# Shaping a minibinder against NirD

Our starting design is an 89-residue minibinder that lays a helix and a short strand against NirD, the small subunit of nitrite reductase from Bacillaceae.

Target: MFKTITRIPVAHYSNLKERKGFSIKIDQIEIALFKLSNGKIFAIENRSPIPKGGVLSKGIINGEYLYCPVYDLKISLADGKVQEPESGKVRTFKVEIKENIVFIVL

Starting design: QKELEKLLKAKKEFQNYVMAIAAYLLLKLQQGQQQQQQQLTELERIILEIAKAYFKDPEAGEKLFKQSGITIEDMKAFAEKNGISVEMN

Modelled complex:
């Protein structure tokens, strides 16, 4: 089967703030971007893996983990895995950066 | 200093809307909705051209936007109508 790969430019790299979430919603999908202190960008679907989980893009970044302390939620940004006591997984997206443009691969 | 920070934040927010709308339009065009989607509205065509300019050079993008007559309110209305939103936290 033939699969189409789409690269969507979503932000200028230099405009993203370290440890601050950036969200973009396009039609049926909402993506959260996070820039780490080392400059690396992670992208996850901005949809809580639990019903009362809040808005992931407003979470706190420490290392490669996203924390939502009100809901005691911890998520690995690298693979989207939810840490105990919750379970589940958040969709992650491949990120490409070229000439100050951040692309999301869908 | 507080006024400068507000101006810079507003400019970044506007640029984020242009980028998000462009991403939406590019997805719409690529999903192969050919005949009807090749009929982009005049507003959609202009926004896409502005976004392309922004990708190359923010100054070029801003110049083209000022020439277009499109307001920030037009951009926000378009985004709301089409389920597009952006937020920097």

The binder's first helix covers a largely nonpolar patch of the target that includes I8, P9, V10, F22, I24 and I26. From the second helix, binder F55 reaches target P9 and I101. The binder's tail runs alongside the target's sheet, making backbone hydrogen bonds with G21, S23, K25 and D27.

Every structure and every effect on binding here is computed, not measured. We compare each mutant with the best design so far, which we call the working design.

## 1. K12I

With K12I, the modelled interface improves. In the binder's first helix, lysine only grazes target N15, whereas isoleucine rests against it. A compact, branched side chain probably settles there more readily than a flexible, charged one. We keep I12.

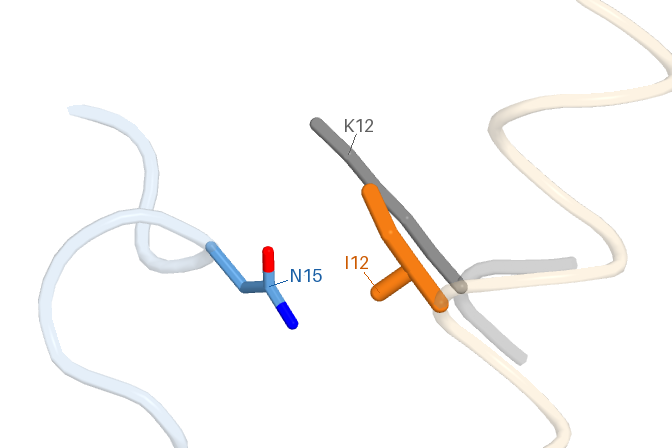
K12I beside target N15, with the old side chain in gray, the new one in orange and the target's residues in blue. Each close-up shows one of several predicted models, with close polar atoms joined by dashes; the text counts only contacts that most of the models share.

## 2. F55Y

F55Y leaves the modelled interface about the same. Phenylalanine in the second helix touches target P9 and I101; tyrosine retains only I101, and its hydroxyl finds no hydrogen-bonding partner on the target. F55 stays.

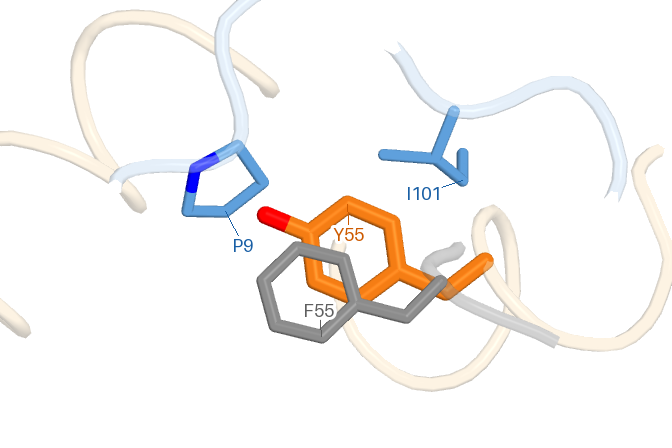
F55Y with target P9 and I101.

## 3. M19E/A20V

Under M19E/A20V, the modelled interface deteriorates sharply, and the binder has no reliable placement. In the working design, M19 lies across target P9, V10, A11 and H12, while A20 meets I24. Burying a carboxylate could be costly, and valine could crowd its neighbors, but we cannot separate the two effects. Neither mutation is kept.

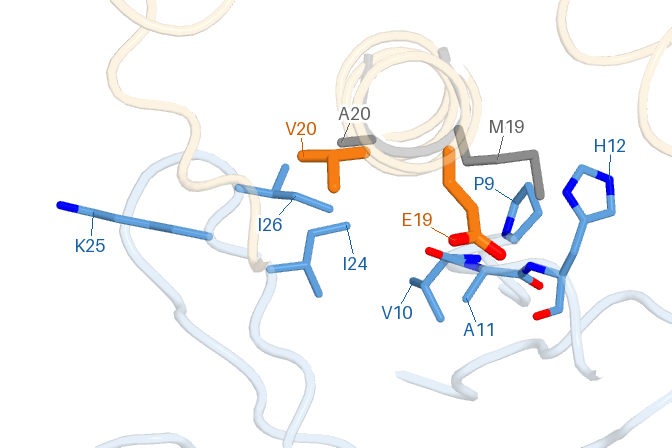
M19E/A20V laid onto the working design's pose, near target P9 to H12 and I24 to I26.

## 4. A23F/Q30A

Next comes A23F/Q30A, and the modelled interface deteriorates severely. Beforehand, binder A23 sits against target I8, and Q30 touches T4 and hydrogen-bonds to T6. Afterward, the docking is too uncertain to read. The ring may be too bulky, the loss of the amide may matter, or both. We discard the pair.

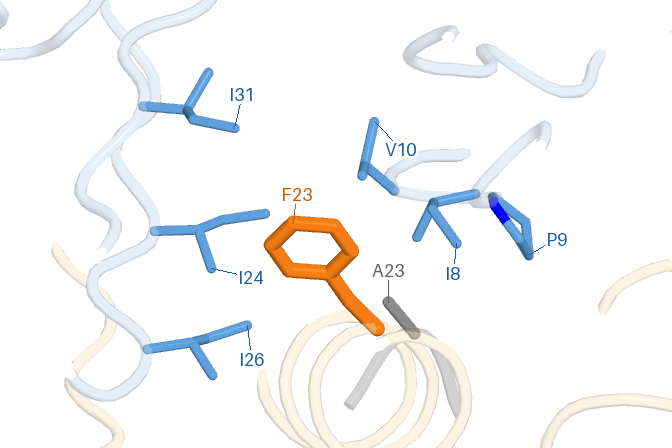
A23F among target I8, P9, V10, I24 and I26.

## 5. L27I

The modelled interface holds steady with L27I. This first-helix leucine contacts target I8 and L106, and isoleucine keeps only I8. Either hydrophobic shape seems adequate, so we stay with L27.

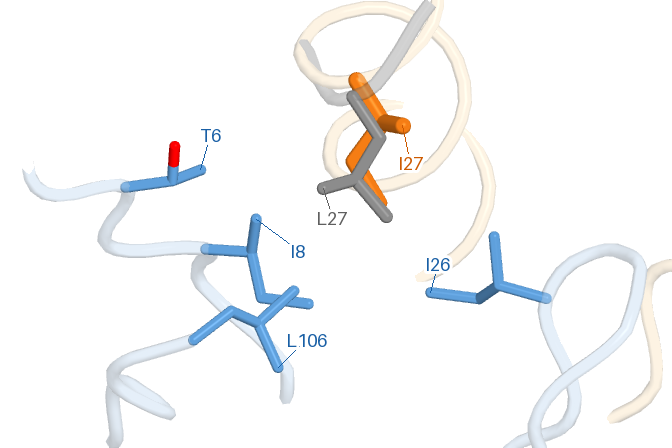
L27I with target T6, I8, I26 and L106.

## 6. Q30L/M88F

When we make Q30L/M88F, the modelled interface deteriorates badly, leaving no trustworthy pose. Leucine cannot reproduce the side-chain hydrogen bond from Q30 to target T6. In the binder's strand, a rigid ring replaces the pliable methionine that lay on target F22. Either could be responsible, and both are dropped.

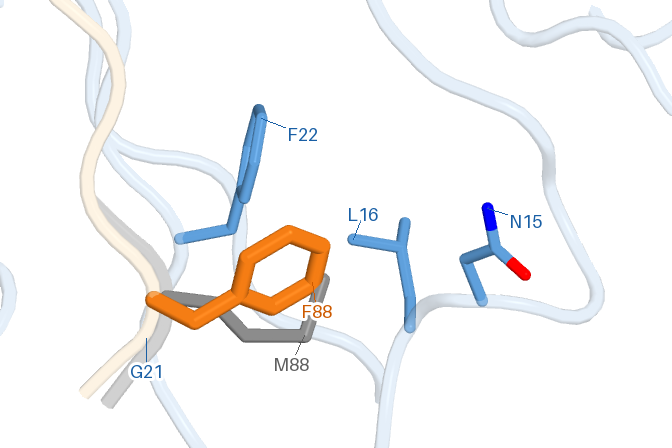
M88F near target N15, L16, G21 and F22.

## 7. P58G

P58G makes little difference to the modelled interface. The position lies in the binder's third helix, where neither proline nor glycine has a lasting contact with the target. P58 remains.

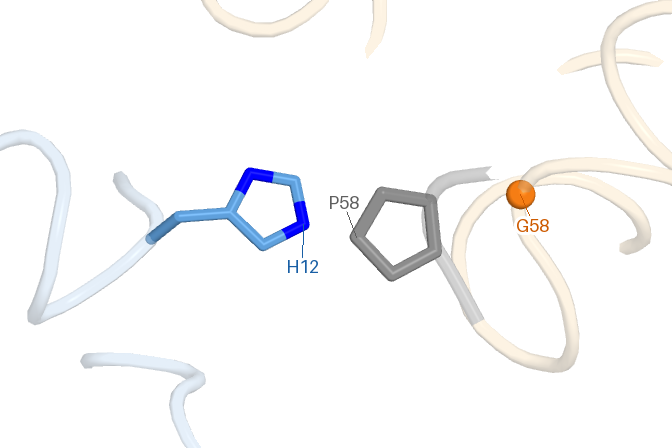
P58G and target H12.

## 8. M19L/A23S

With M19L/A23S, the modelled interface improves. Leucine covers the same stretch as methionine, target P9 through H12, with a less flexible side chain. Serine stays against target I8 and adds a hydrogen bond to the backbone of P9, plausibly because it is small enough to fit while offering a hydroxyl.

Elsewhere, binder V86 loses touch with target I24. The gain belongs to the pair, and we carry both forward.

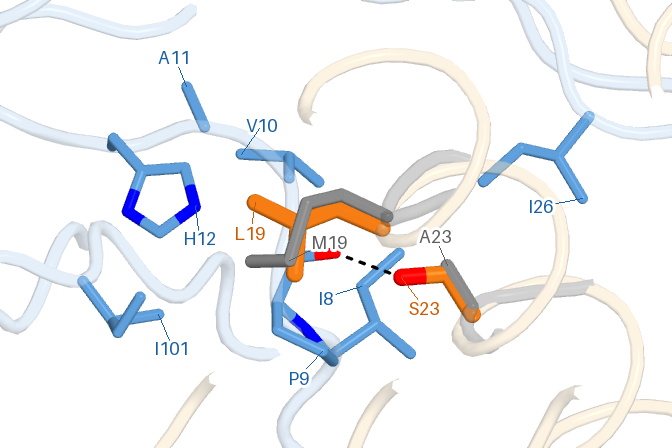
M19L/A23S with target I8 through H12, I26 and I101.

## 9. I12K

Now we put the lysine back with I12K, and the modelled interface deteriorates. This time both residues lie against target N15, so the contacts alone do not explain the difference. Still, the comparison favors isoleucine in both directions, and I12 stays.

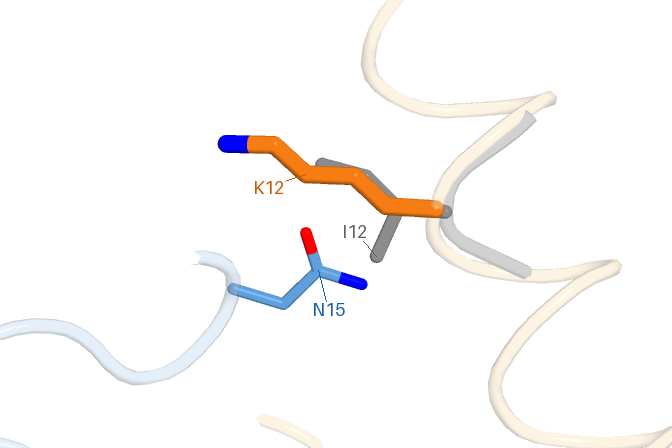
I12K beside target N15.

## 10. E87D

Shortening a side chain in the binder's strand, E87D, makes the modelled interface deteriorate. Both acids keep the backbone pairing with target S23 and the salt bridge to K58. The cause is not visible in those contacts, though aspartate is generally less comfortable in a strand. We retain E87.

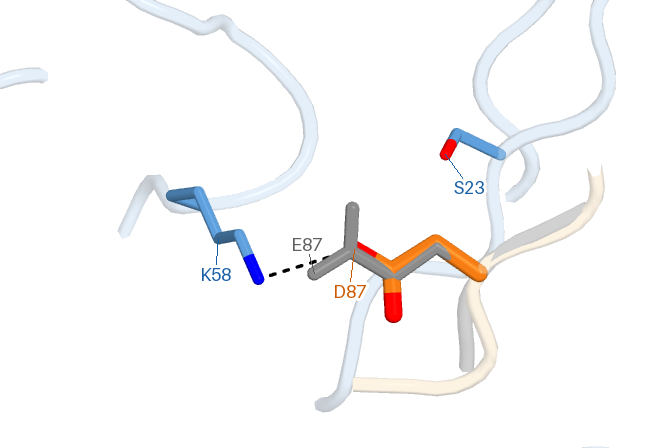
E87D with target S23 and K58.

## 11. F55I

The modelled interface improves with F55I. In the current working design, F55 rests on target P9, and isoleucine does too. Binder L26 now also meets P9. Perhaps the smaller side chain lets the two helices close around the proline. I55 joins the working design.

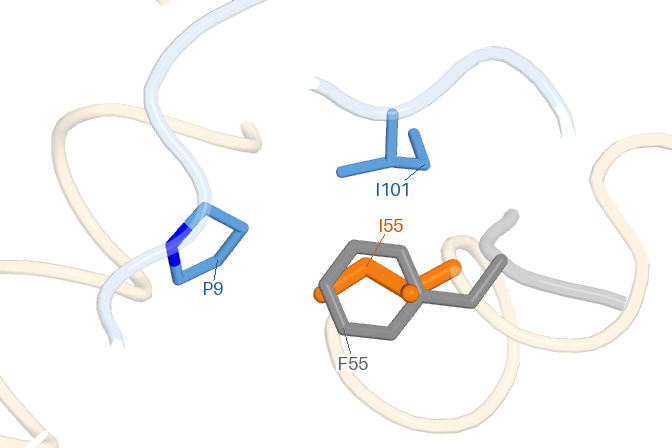
F55I with target P9 and I101.

## 12. S23A/I55Q

After S23A/I55Q, the modelled interface is essentially unchanged. Alanine gives up the hydrogen bond to target P9 and only brushes I8, P9 and I26. Glutamine leaves P9 and skims T6 and R7. Binder Y24 gains target D27, while binder A20 and L27 lose I24 and T6, respectively.

So neither the serine's hydrogen bond nor the isoleucine appears indispensable. With nothing gained overall, we keep S23 and I55.

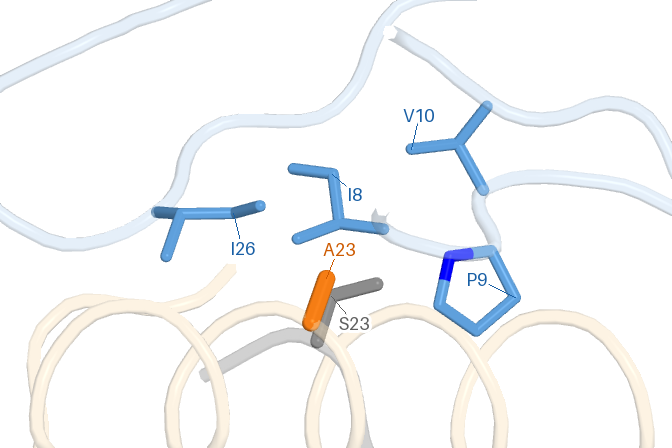
S23A with target I8, P9, V10 and I26.

## 13. L19K

With L19K alone, the modelled interface deteriorates drastically. Leucine covers target P9 through H12; with lysine, no dependable complex emerges. Methionine and leucine both work here, which suggests a site that wants a hydrophobic group and resists burying a charge. That would also fit the earlier mutant containing M19E. L19 stays.

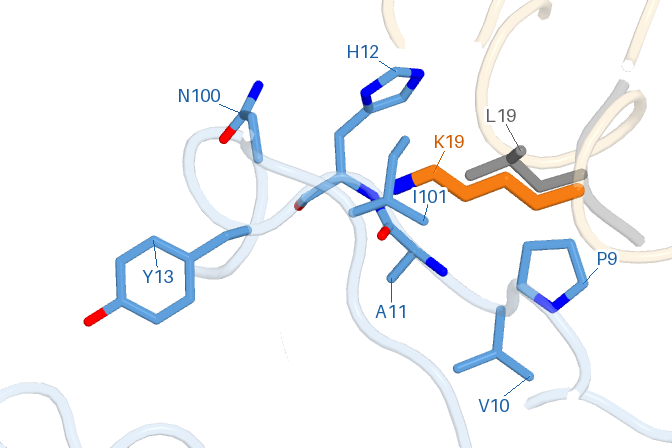
L19K laid onto the working design's pose, near target P9 to Y13, N100 and I101.

## 14. Y54F/I84W

For Y54F/I84W, the modelled interface deteriorates steeply, and the binder's position becomes uncertain. Y54, in the second helix, had rested on target H12, while I84, in the strand, had only light contact with K25. Tryptophan might disturb the strand pairing, but the missing tyrosine hydroxyl could also contribute. We take neither.

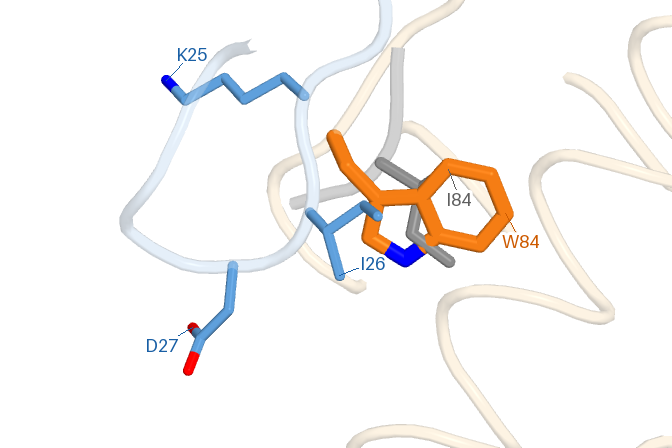
I84W beside target K25, I26 and D27.

## 15. Y54H

Y54H improves the modelled interface. Like tyrosine, histidine lies against target H12, but it also forms a hydrogen bond with it. The smaller ring seems to put a polar nitrogen within reach while preserving the packing. We adopt H54.

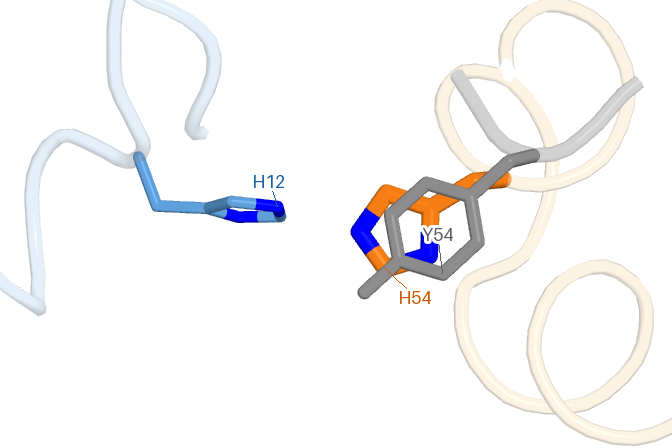
Y54H with target H12.

## 16. Q30R/M88Q

We try Q30R/M88Q, and the modelled interface improves. Arginine preserves the hydrogen bond to target T6 and extends to T4. At position 88, methionine touched target N15 and F22. Glutamine keeps F22, trades N15 for K17, and hydrogen-bonds to the backbone of K17 and G21. Binder V86 also regains target I24.

Long side chains with polar tips seem to suit these sites, since they can both pack and hydrogen-bond. We cannot divide the credit, and both go forward.

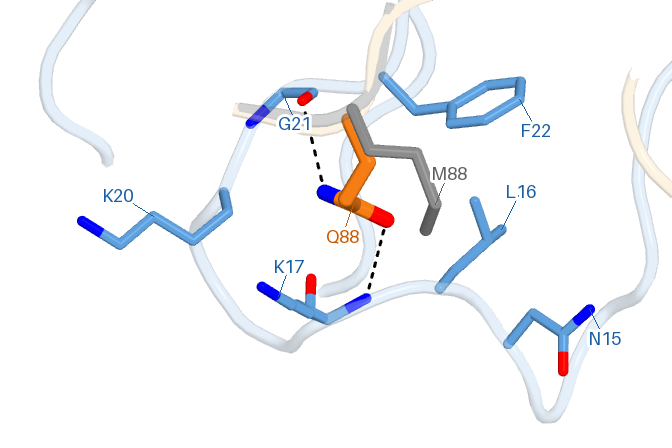
M88Q with target N15, L16, K17, K20, G21 and F22.

## 17. I12R/Y24L

Under I12R/Y24L, the modelled interface deteriorates. Arginine still meets target N15, and leucine keeps the tyrosine's contact with I26 while adding D27. These contacts offer no clear explanation. A positive charge at position 12 echoes the lysine result, but losing the aromatic ring may matter too. I12 and Y24 remain.

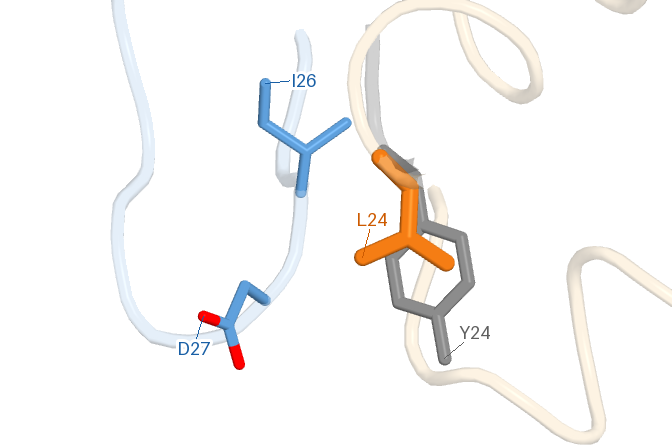
Y24L with target I26 and D27.

## 18. A20L/N89S

A20L/N89S leaves the modelled interface roughly where it was. Leucine adds target V10 to the existing contact with I24, so position 20 can take some bulk. At the binder's tip, serine preserves the hydrogen bonds to target G21 and S57 and nestles against G21.

Binder E87 gains a backbone hydrogen bond to target S23, but binder I12 loses N15 and L26 loses P9. Gains and losses may cancel, and we keep A20 and N89.

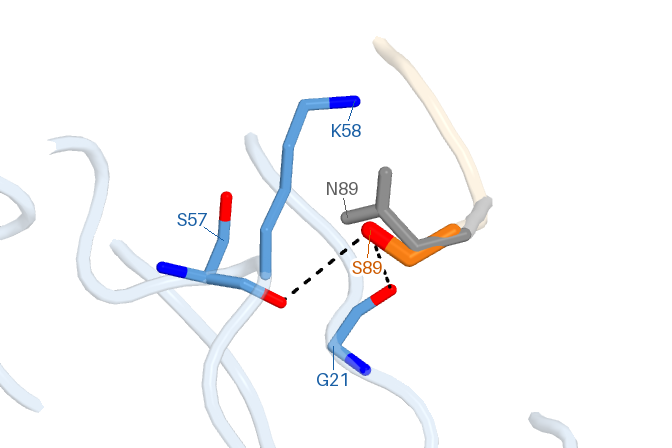
N89S with target G21, S57 and K58.

## What this target wants

The best design overall carries K12I/M19L/A23S/Q30R/Y54H/F55I/M88Q. Its modelled interface is much improved over the start, and is predicted with confidence.

Final design: QKELEKLLKAKIEFQNYVLAIASYLLLKLRQGQQQQQQQLTELERIILEIAKAHIKDPEAGEKLFKQSGITIEDMKAFAEKNGISVEQN

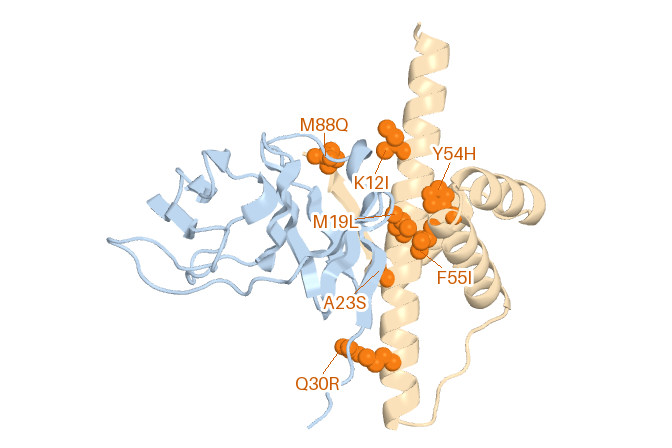
The whole final complex, with the target in pale blue, the binder in pale orange and side chains that differ from the start as orange spheres.

The predictions favor a hydrophobic face on the binder's first helix. Position 19 is the clearest case, needing a nonpolar side chain such as leucine over target P9 through H12. Isoleucine suits position 12 against target N15, and either leucine or isoleucine serves at 27 against I8. Position 23 works with a small residue, serine or alanine. In the second helix, isoleucine is preferred to phenylalanine at 55, beside target P9.

Around that face, the models favor side chains that both pack and hydrogen-bond: histidine at 54 for target H12 and, tested together, arginine at 30 for T6 and glutamine at 88 for the backbone of K17 and G21. The binder's tail, from 83 to 89, holds the edge of the target's sheet through backbone hydrogen bonds, with glutamate preferred to aspartate at 87.

The predictions argue against charge at 19 and lysine at 12. They also counsel caution with large aromatics at 23, 84 or 88 and with nonpolar residues at 30, although each of those was tried only alongside another mutation.